Editing a minibinder against SsgB

The target is the sporulation-specific cell division protein SsgB from Streptomyces.

Target sequence: MVNQHPLPEEGVREPSGAIALSVTAHMVMGRTRTVPVTVRFSYDRLEPFTMLLELPRPDGSGSARWSFARDLLQSGLHRASGEGDVRIWPPCRCNDRPDARLFLRDRTGSVLLDVPSQPLREWLVRTWVAVPPGEENQWIDWDVLVGRLLDGR

Starting binder: SFFYYFKNLAEKDFAILQYAAERDAARRGEDPDDDDPEAERRRVLRFARERLSPENYERLRDFVERQ

Backbone model:
Amino acid sequence: MVNQHPLPEEGVREPSGAIALSVTAHMVMGRTRTVPVTVRFSYDRLEPFTMLLELPRPDGSGSARWSFARDLLQSGLHRASGEGDVRIWPPCRCNDRPDARLFLRDRTGSVLLDVPSQPLREWLVRTWVAVPPGEENQWIDWDVLVGRLLDGR
Amino acid sequence: SFFYYFKNLAEKDFAILQYAAERDAARRGEDPDDDDPEAERRRVLRFARERLSPENYERLRDFVERQ
């Protein structure tokens, strides 16, 4: 039997699984070419500051993954945000683009994705219901995190 | 700001610690000084002292002071 007993502390009540969104985005391949791809966004309350983006590789060899701040996505839906390997731009009203644009880079290359902004906003709301901004610290065992950080050196 | 792609767990964990310490400082009414590495180290160590075992705090302090 899976252990479902409530903990004595009021702050730990979990639905199963991560809070996830799968959405059709468009990978920009050239000036006029785009390719549809299913992208997965996920949020785990035990990593309350971060989110995960998974993008299937075109050759079918698995998925590329980016882990970055939940706050970066929120910021990027309103103004150009990020630097380096993850950069996000809001929908562009001048080009009638309702999508957020994401630049994602890893060791093998980079990609531009156009992602519908409305499902992203709704998914962010779900994450904020689970872990409101400003209440993230209670979900982290800081002694474990720092011990792991230092042991991995 | 807490914006990066992680290739290893240690970089992710330290970035999370730094970000949480910056937000804790802001909650205390401190303005961040993005160009002052001593202020950043002080914020991280204060945040950590309140939350870590003494052993891990000392280890972290040694690590941060070598940065």

All structures and binding effects here are predicted by computation, and none is an experimental result.

What happens with isoleucine in place of the binder's Phe3, leucine in place of Ala20 and methionine in place of Arg59? On the target, Phe3 touches Leu72, Ala20 meets Phe49 and Trp142, and Arg59 pairs with Asp151. The mutant scores below the starting design. The salt bridge is gone, and while Leu20 reaches the target's Asn137, the binder's Ile16 and Leu17 lose the target's Trp142. The larger side chain may prop the first helix away.

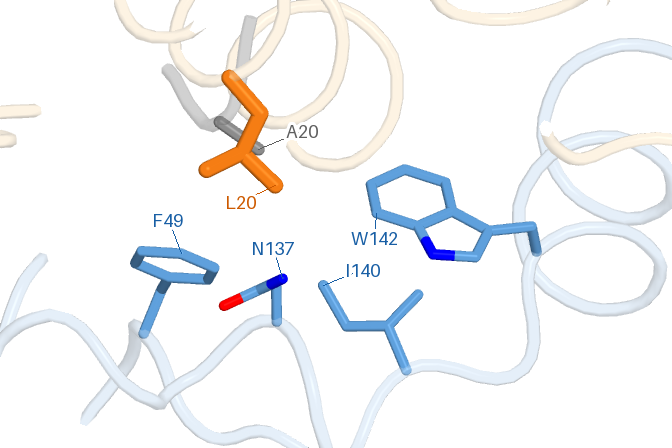
Leucine (orange) in place of Ala20 (gray), with the target's Phe49, Asn137, Ile140 and Trp142 in blue. The close-ups each come from a single predicted structure, whose polar contacts are dashed; a bond that most other predictions lack is treated as absent in the text.

How about isoleucine in place of Phe2 and phenylalanine in place of Ile16? Phe2 has no steady partner, while Ile16 lies among the target's Phe49, Thr50 and Trp142. This pair underperforms the incumbent in silico. Ile2 stays free, and Phe16 trades the target's Thr50 for Ile140 and Leu145. A ring may suit this hollow less well than a compact branched chain.

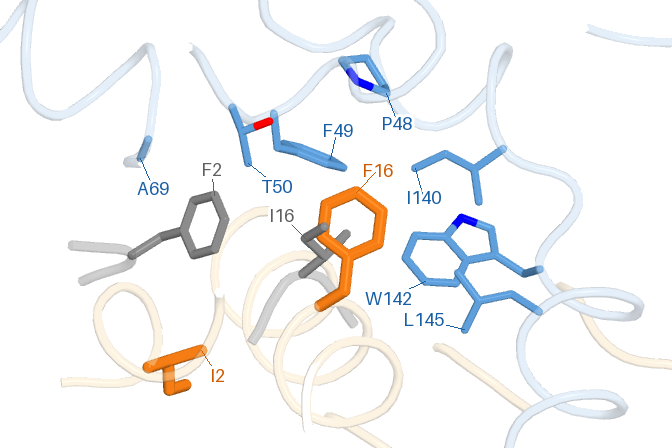
Phenylalanine in place of Ile16 and isoleucine in place of Phe2, near the target's Phe49, Thr50, Trp142 and Leu145.

Does it matter if methionine goes in place of the unengaged Phe2, and phenylalanine in place of Leu60, which rests on the target's Val146? The calculation finds little difference, so the incumbent stays. Met2 grazes the target's Ala69 and Leu72, and Phe60 still covers Val146, apparently doing the same hydrophobic job.

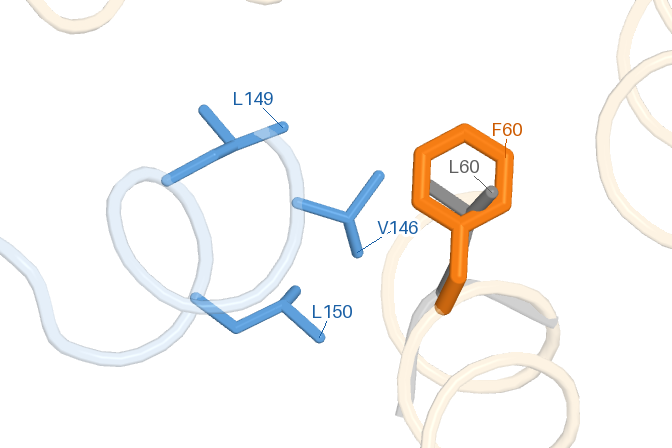
Phenylalanine in place of Leu60, beside the target's Val146, Leu149 and Leu150.

What of histidine in place of Tyr19 with valine in place of Phe47? Tyr19 touches the target's Phe49 and hydrogen-bonds to its Asp71, and Phe47 covers its Asn137 and Trp142. The result is a predicted loss. His19 lacks the hydrogen bond, Val47 reaches only the tryptophan, and the binder's Ile16 slips off both target rings. Smaller side chains plausibly leave this aromatic patch less well covered.

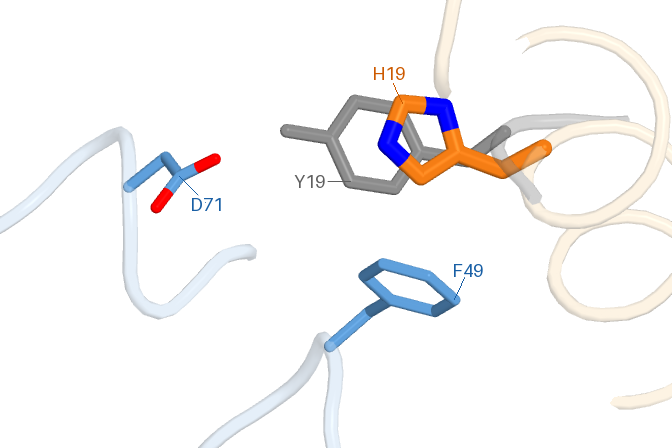
Histidine in place of Tyr19, with the target's Phe49 and Asp71.

How does the binder fare with tyrosine in place of Arg23, valine in place of Leu60 and leucine in place of Phe63? On the target, Arg23 meets Phe49 and pairs with Glu136, Leu60 touches Val146, and Phe63 spans Leu150 and Arg153. The mutant ranks far lower. Tyr23 turns to the target's Gly134, Val60 keeps its partner, and Leu63 loses the target's Arg153. The missing salt bridge and reduced bulk in the third helix could both contribute.

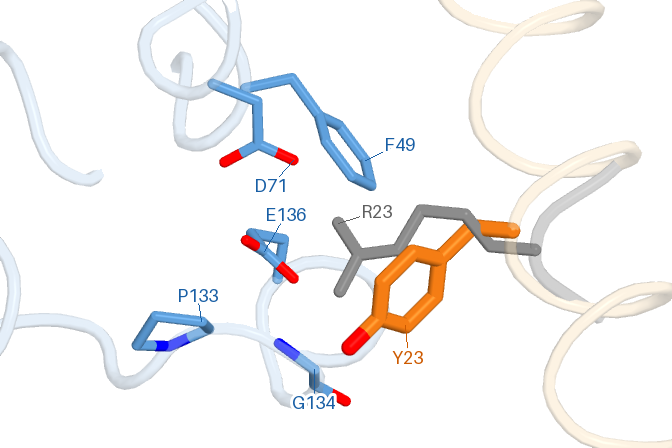
Tyrosine in place of Arg23, near the target's Phe49, Asp71, Gly134 and Glu136.

And leucine in place of Lys7, which has no lasting contact, with glycine in place of Arg27, which only brushes the target's Asn137? The mutant scores level with the incumbent and is set aside. Neither new residue engages the target, so there was probably little to lose.

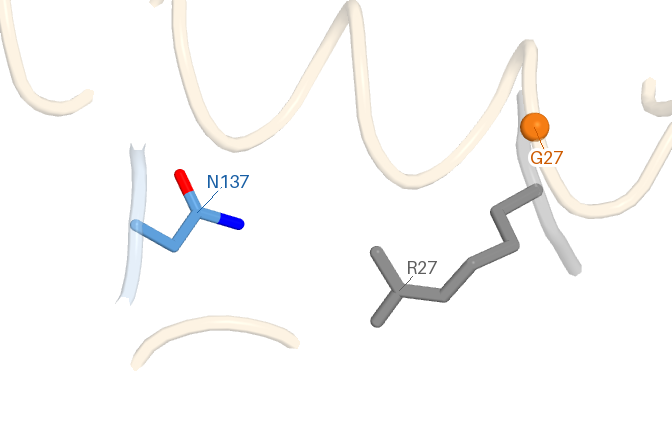
Glycine in place of Arg27, near the target's Asn137.

What follows from asparagine in place of Ile16 and valine in place of Leu60? Ile16 nestles against the target's Phe49, Thr50 and Trp142, and Leu60 against its Val146. The predicted loss is large, and no reliable bound arrangement emerges. Burying a polar amide among aromatic rings is usually costly, but Val60 appears in both large losses so far, so the cause stays open.

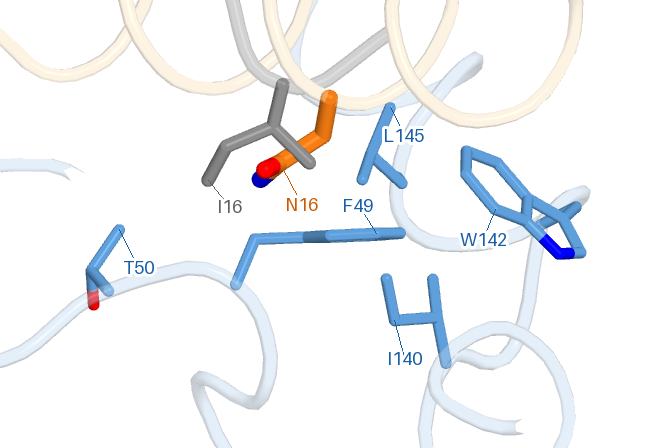
Asparagine in place of Ile16, with the target's Phe49, Thr50, Trp142 and Leu145.

What about tryptophan in place of Phe14, lysine in place of Leu52 and leucine in place of Phe63? On the target, Phe14 touches Leu149, Leu52 sits against Trp142, Asp143 and Val146, and Phe63 meets Leu150 and Arg153. The calculation disfavors this mutant. Trp14 and Leu63 keep those partners, but Lys52 only skims the target's Asp143, and the binder's Ser53 loses its backbone hydrogen bond there. A charge on this largely greasy spot is the likeliest cause.

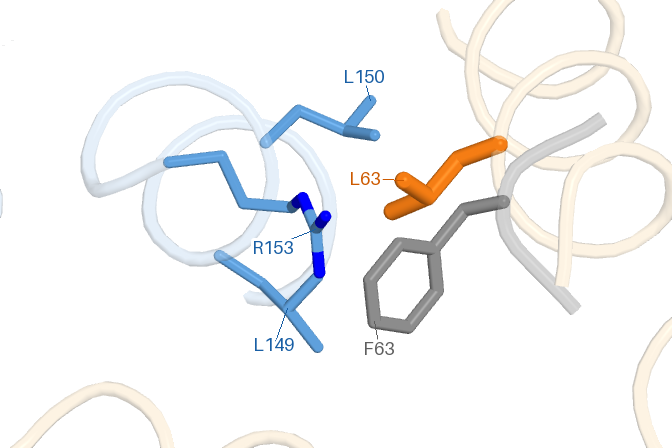
Leucine in place of Phe63, beside the target's Leu149, Leu150 and Arg153.

What if leucine stands in place of the free Phe2, and alanine in place of Phe47, which lies over the target's Asn137 and Trp142? The mutant scores below the incumbent. Neither newcomer holds any contact. Since Phe2 had none to lose, the missing ring at 47 is the more plausible explanation.

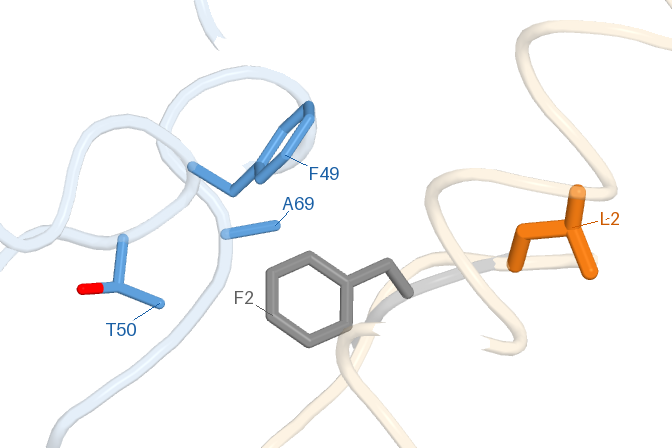
Leucine in place of Phe2, near the target's Phe49, Thr50 and Ala69.

Is anything changed by methionine in place of Phe3 and histidine in place of Lys12? Phe3 touches the target's Leu72, and Lys12 meets its Thr50 and pairs with its Glu47. The ranking is about the same, and the incumbent remains. Met3 moves to the target's Val86, while His12 engages nothing. The salt bridge may be worth little, or the new contact may offset it.

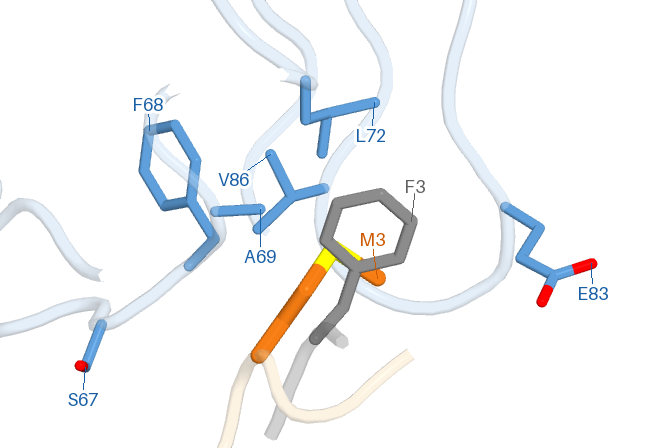
Methionine in place of Phe3, with the old binder laid onto the new pose, near the target's Phe68, Leu72 and Val86.

How do methionine in place of Tyr19 and lysine in place of Arg23 compare? Both old residues touch the target's Phe49, with Tyr19 hydrogen-bonded to its Asp71 and Arg23 paired with its Glu136. The mutant outperforms the incumbent in silico and replaces it. Met19 lies against the target's Phe49 and Ala69, while Lys23 pairs with both Asp71 and Glu136. A positive charge between these acids may more than repay the lost hydrogen bond, though the edits are not tested separately.

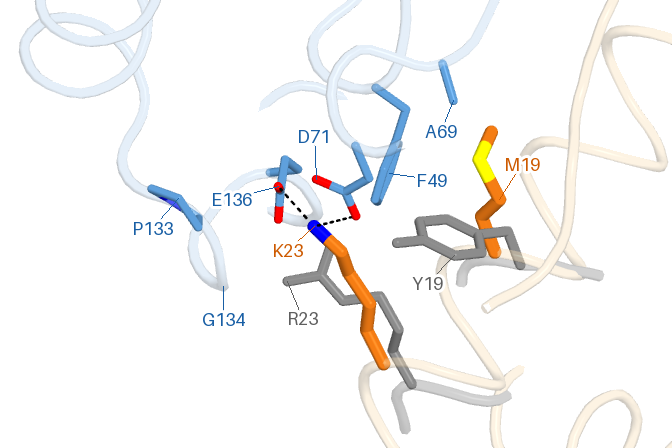
Lysine in place of Arg23 and methionine in place of Tyr19, with the target's Phe49, Ala69, Asp71 and Glu136.

What comes of valine in place of Tyr4, glutamate in place of Lys7 and tyrosine back in place of Met19? In this incumbent, Tyr4 has a backbone hydrogen bond with the target's Ala69, Lys7 grazes its Asp85, and Met19 touches its Phe49 and Ala69. The answer is a predicted gain, and all three edits carry forward. On the target, Val4 settles against Phe68 and Val86, Glu7 pairs with Arg107, and Tyr19 regains its bond to Asp71. The binder's Phe2 now engages too, and Phe3 holds the backbone bond to the target's Ala69. The binder's tail seems to have found a better alignment along the target's strand.

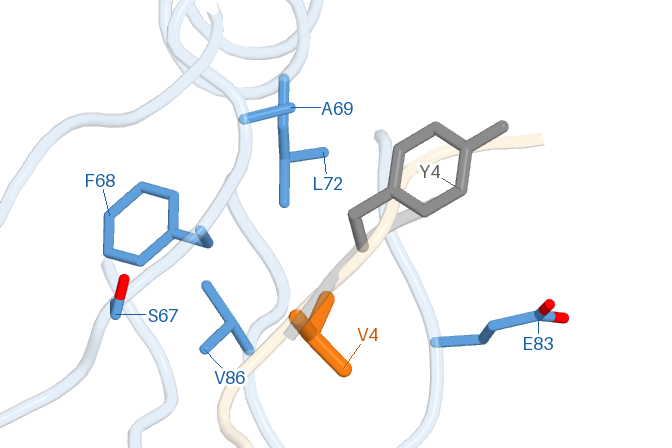
Valine in place of Tyr4, near the target's Phe68, Ala69, Leu72 and Val86.

What about glutamine in place of Ala10, which just reaches the target's Leu149, and tryptophan in place of Phe63, which meets its Leu150 and Arg153? The calculation shows no preference, and neither edit is kept. Gln10 hydrogen-bonds to the backbone of the target's Leu149, and Trp63 swaps Arg153 for that same leucine. The binder's Asp13 loses it, however, so contacts may simply be redistributed.

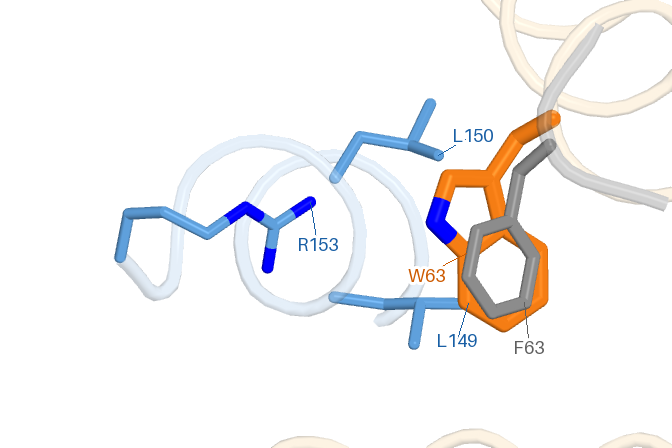
Tryptophan in place of Phe63, beside the target's Leu149, Leu150 and Arg153.

What if those same two edits come with leucine in place of Tyr5, which lies along the target's Arg65 and Trp66 and bonds backbone to backbone with its Ser67? This mutant also ties with the incumbent, which stays. Leu5 loses the ring's contacts but keeps the backbone bond, suggesting that the main chain matters more here.

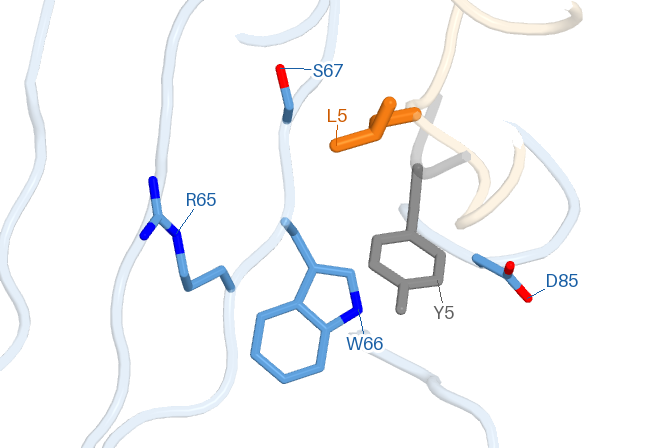
Leucine in place of Tyr5, with the target's Arg65, Trp66 and Ser67.

How about lysine in place of Leu9, which leans on the target's Arg148, and tyrosine in place of Phe63, against its Leu150 and Arg153? There is no clear predicted change, and the incumbent holds. Lys9 shifts to the target's Arg153, and Tyr63 retains Leu150. This edge of the interface appears forgiving.

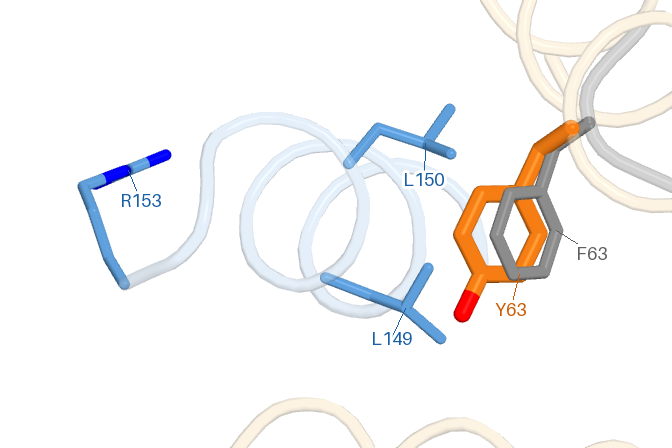
Tyrosine in place of Phe63, beside the target's Leu149, Leu150 and Arg153.

What happens with histidine in place of Phe2 and leucine in place of Phe3? On the target, Phe2 now touches Ala69, Asp71, Leu72 and Ser75, and Phe3 meets Phe49, Thr50, Phe68 and Ala69. The mutant ranks alongside the incumbent without displacing it. His2 touches the target's Leu72 and Gly82, and Leu3 covers less but keeps the backbone bond to Ala69. Preserved strand pairing may explain the tolerance.

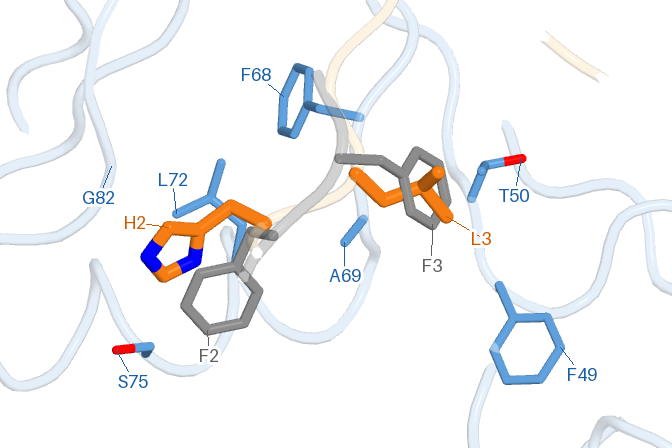
Leucine in place of Phe3 and histidine in place of Phe2, near the target's Thr50, Ala69, Leu72 and Gly82.

And glutamine in place of Phe2, aspartate in place of Val4 and tyrosine in place of Leu60? On the target, Phe2 lies around Leu72, Val4 against Phe68 and Val86, and Leu60 against Val146. This mutant scores far below the incumbent. Tyr60 keeps its partner, but Gln2 comes free, Asp4 barely reaches the target's Arg65, and the binder's Tyr5 loses its backbone bond. Polar groups facing a hydrophobic patch probably peel the tail away.

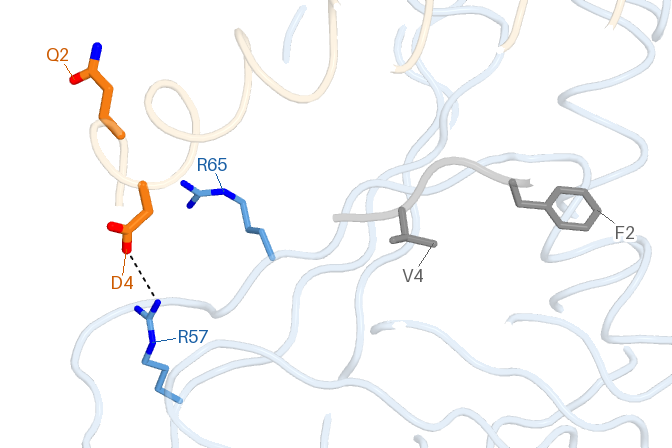
Aspartate in place of Val4 and glutamine in place of Phe2, with the old binder laid onto the new pose, near the target's Arg57 and Arg65.

What of glycine in place of Lys23 and arginine in place of Phe47? Lys23 touches the target's Phe49 and pairs with its Asp71, and Phe47 covers its Asn137 and Trp142. The calculation strongly disfavors the mutant and cannot place it with confidence. Glycine removes a salt bridge and tends to weaken helices, while arginine puts charge where a ring sat, so either could be responsible.

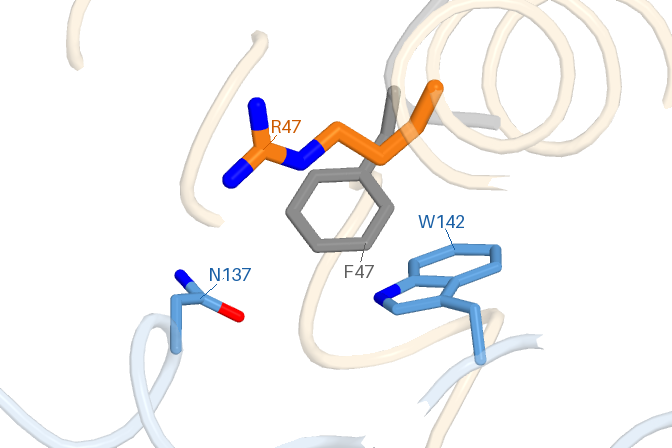
Arginine in place of Phe47, with the target's Asn137 and Trp142.

The best design overall has valine in place of Tyr4, glutamate in place of Lys7 and lysine in place of Arg23. It ranks higher than the start, and its interface is predicted with confidence.

Final binder: SFFVYFENLAEKDFAILQYAAEKDAARRGEDPDDDDPEAERRRVLRFARERLSPENYERLRDFVERQ

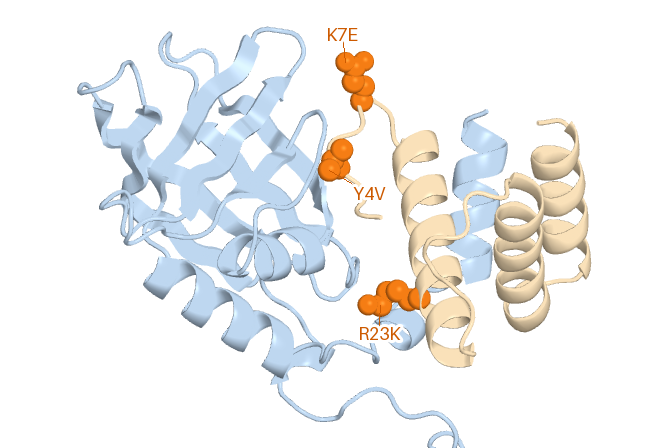
The final complex, with the target pale blue, the binder pale orange and the side chains that differ from the start as orange spheres.

So what does SsgB want from a binder? The predictions favor hydrophobic cover over the target's Phe49, Trp142 and Val146, supplied by the binder's Ile16, a small Ala20, the ring of Phe47, Leu52, and leucine or phenylalanine at 60. They favor a tail that pairs its backbone with the target's Ser67 and Ala69 and offers a nonpolar residue at 4 to the target's Phe68 and Val86. Around this core, the favored design sets Lys23 against the target's Asp71, Glu7 against its Arg107, and Ser53 and Asn56 against its Asp143. Binder positions 5, 9, 10, 12 and 27 look permissive, and 63 accepts several aromatics.

Because the edits come in groups, the warnings are inferences. The predictions argue against polar or charged side chains at binder positions 4, 16, 47 and 52, extra bulk at 16 or 20, smaller residues at 47 or 60, and giving up the positive charge at 23.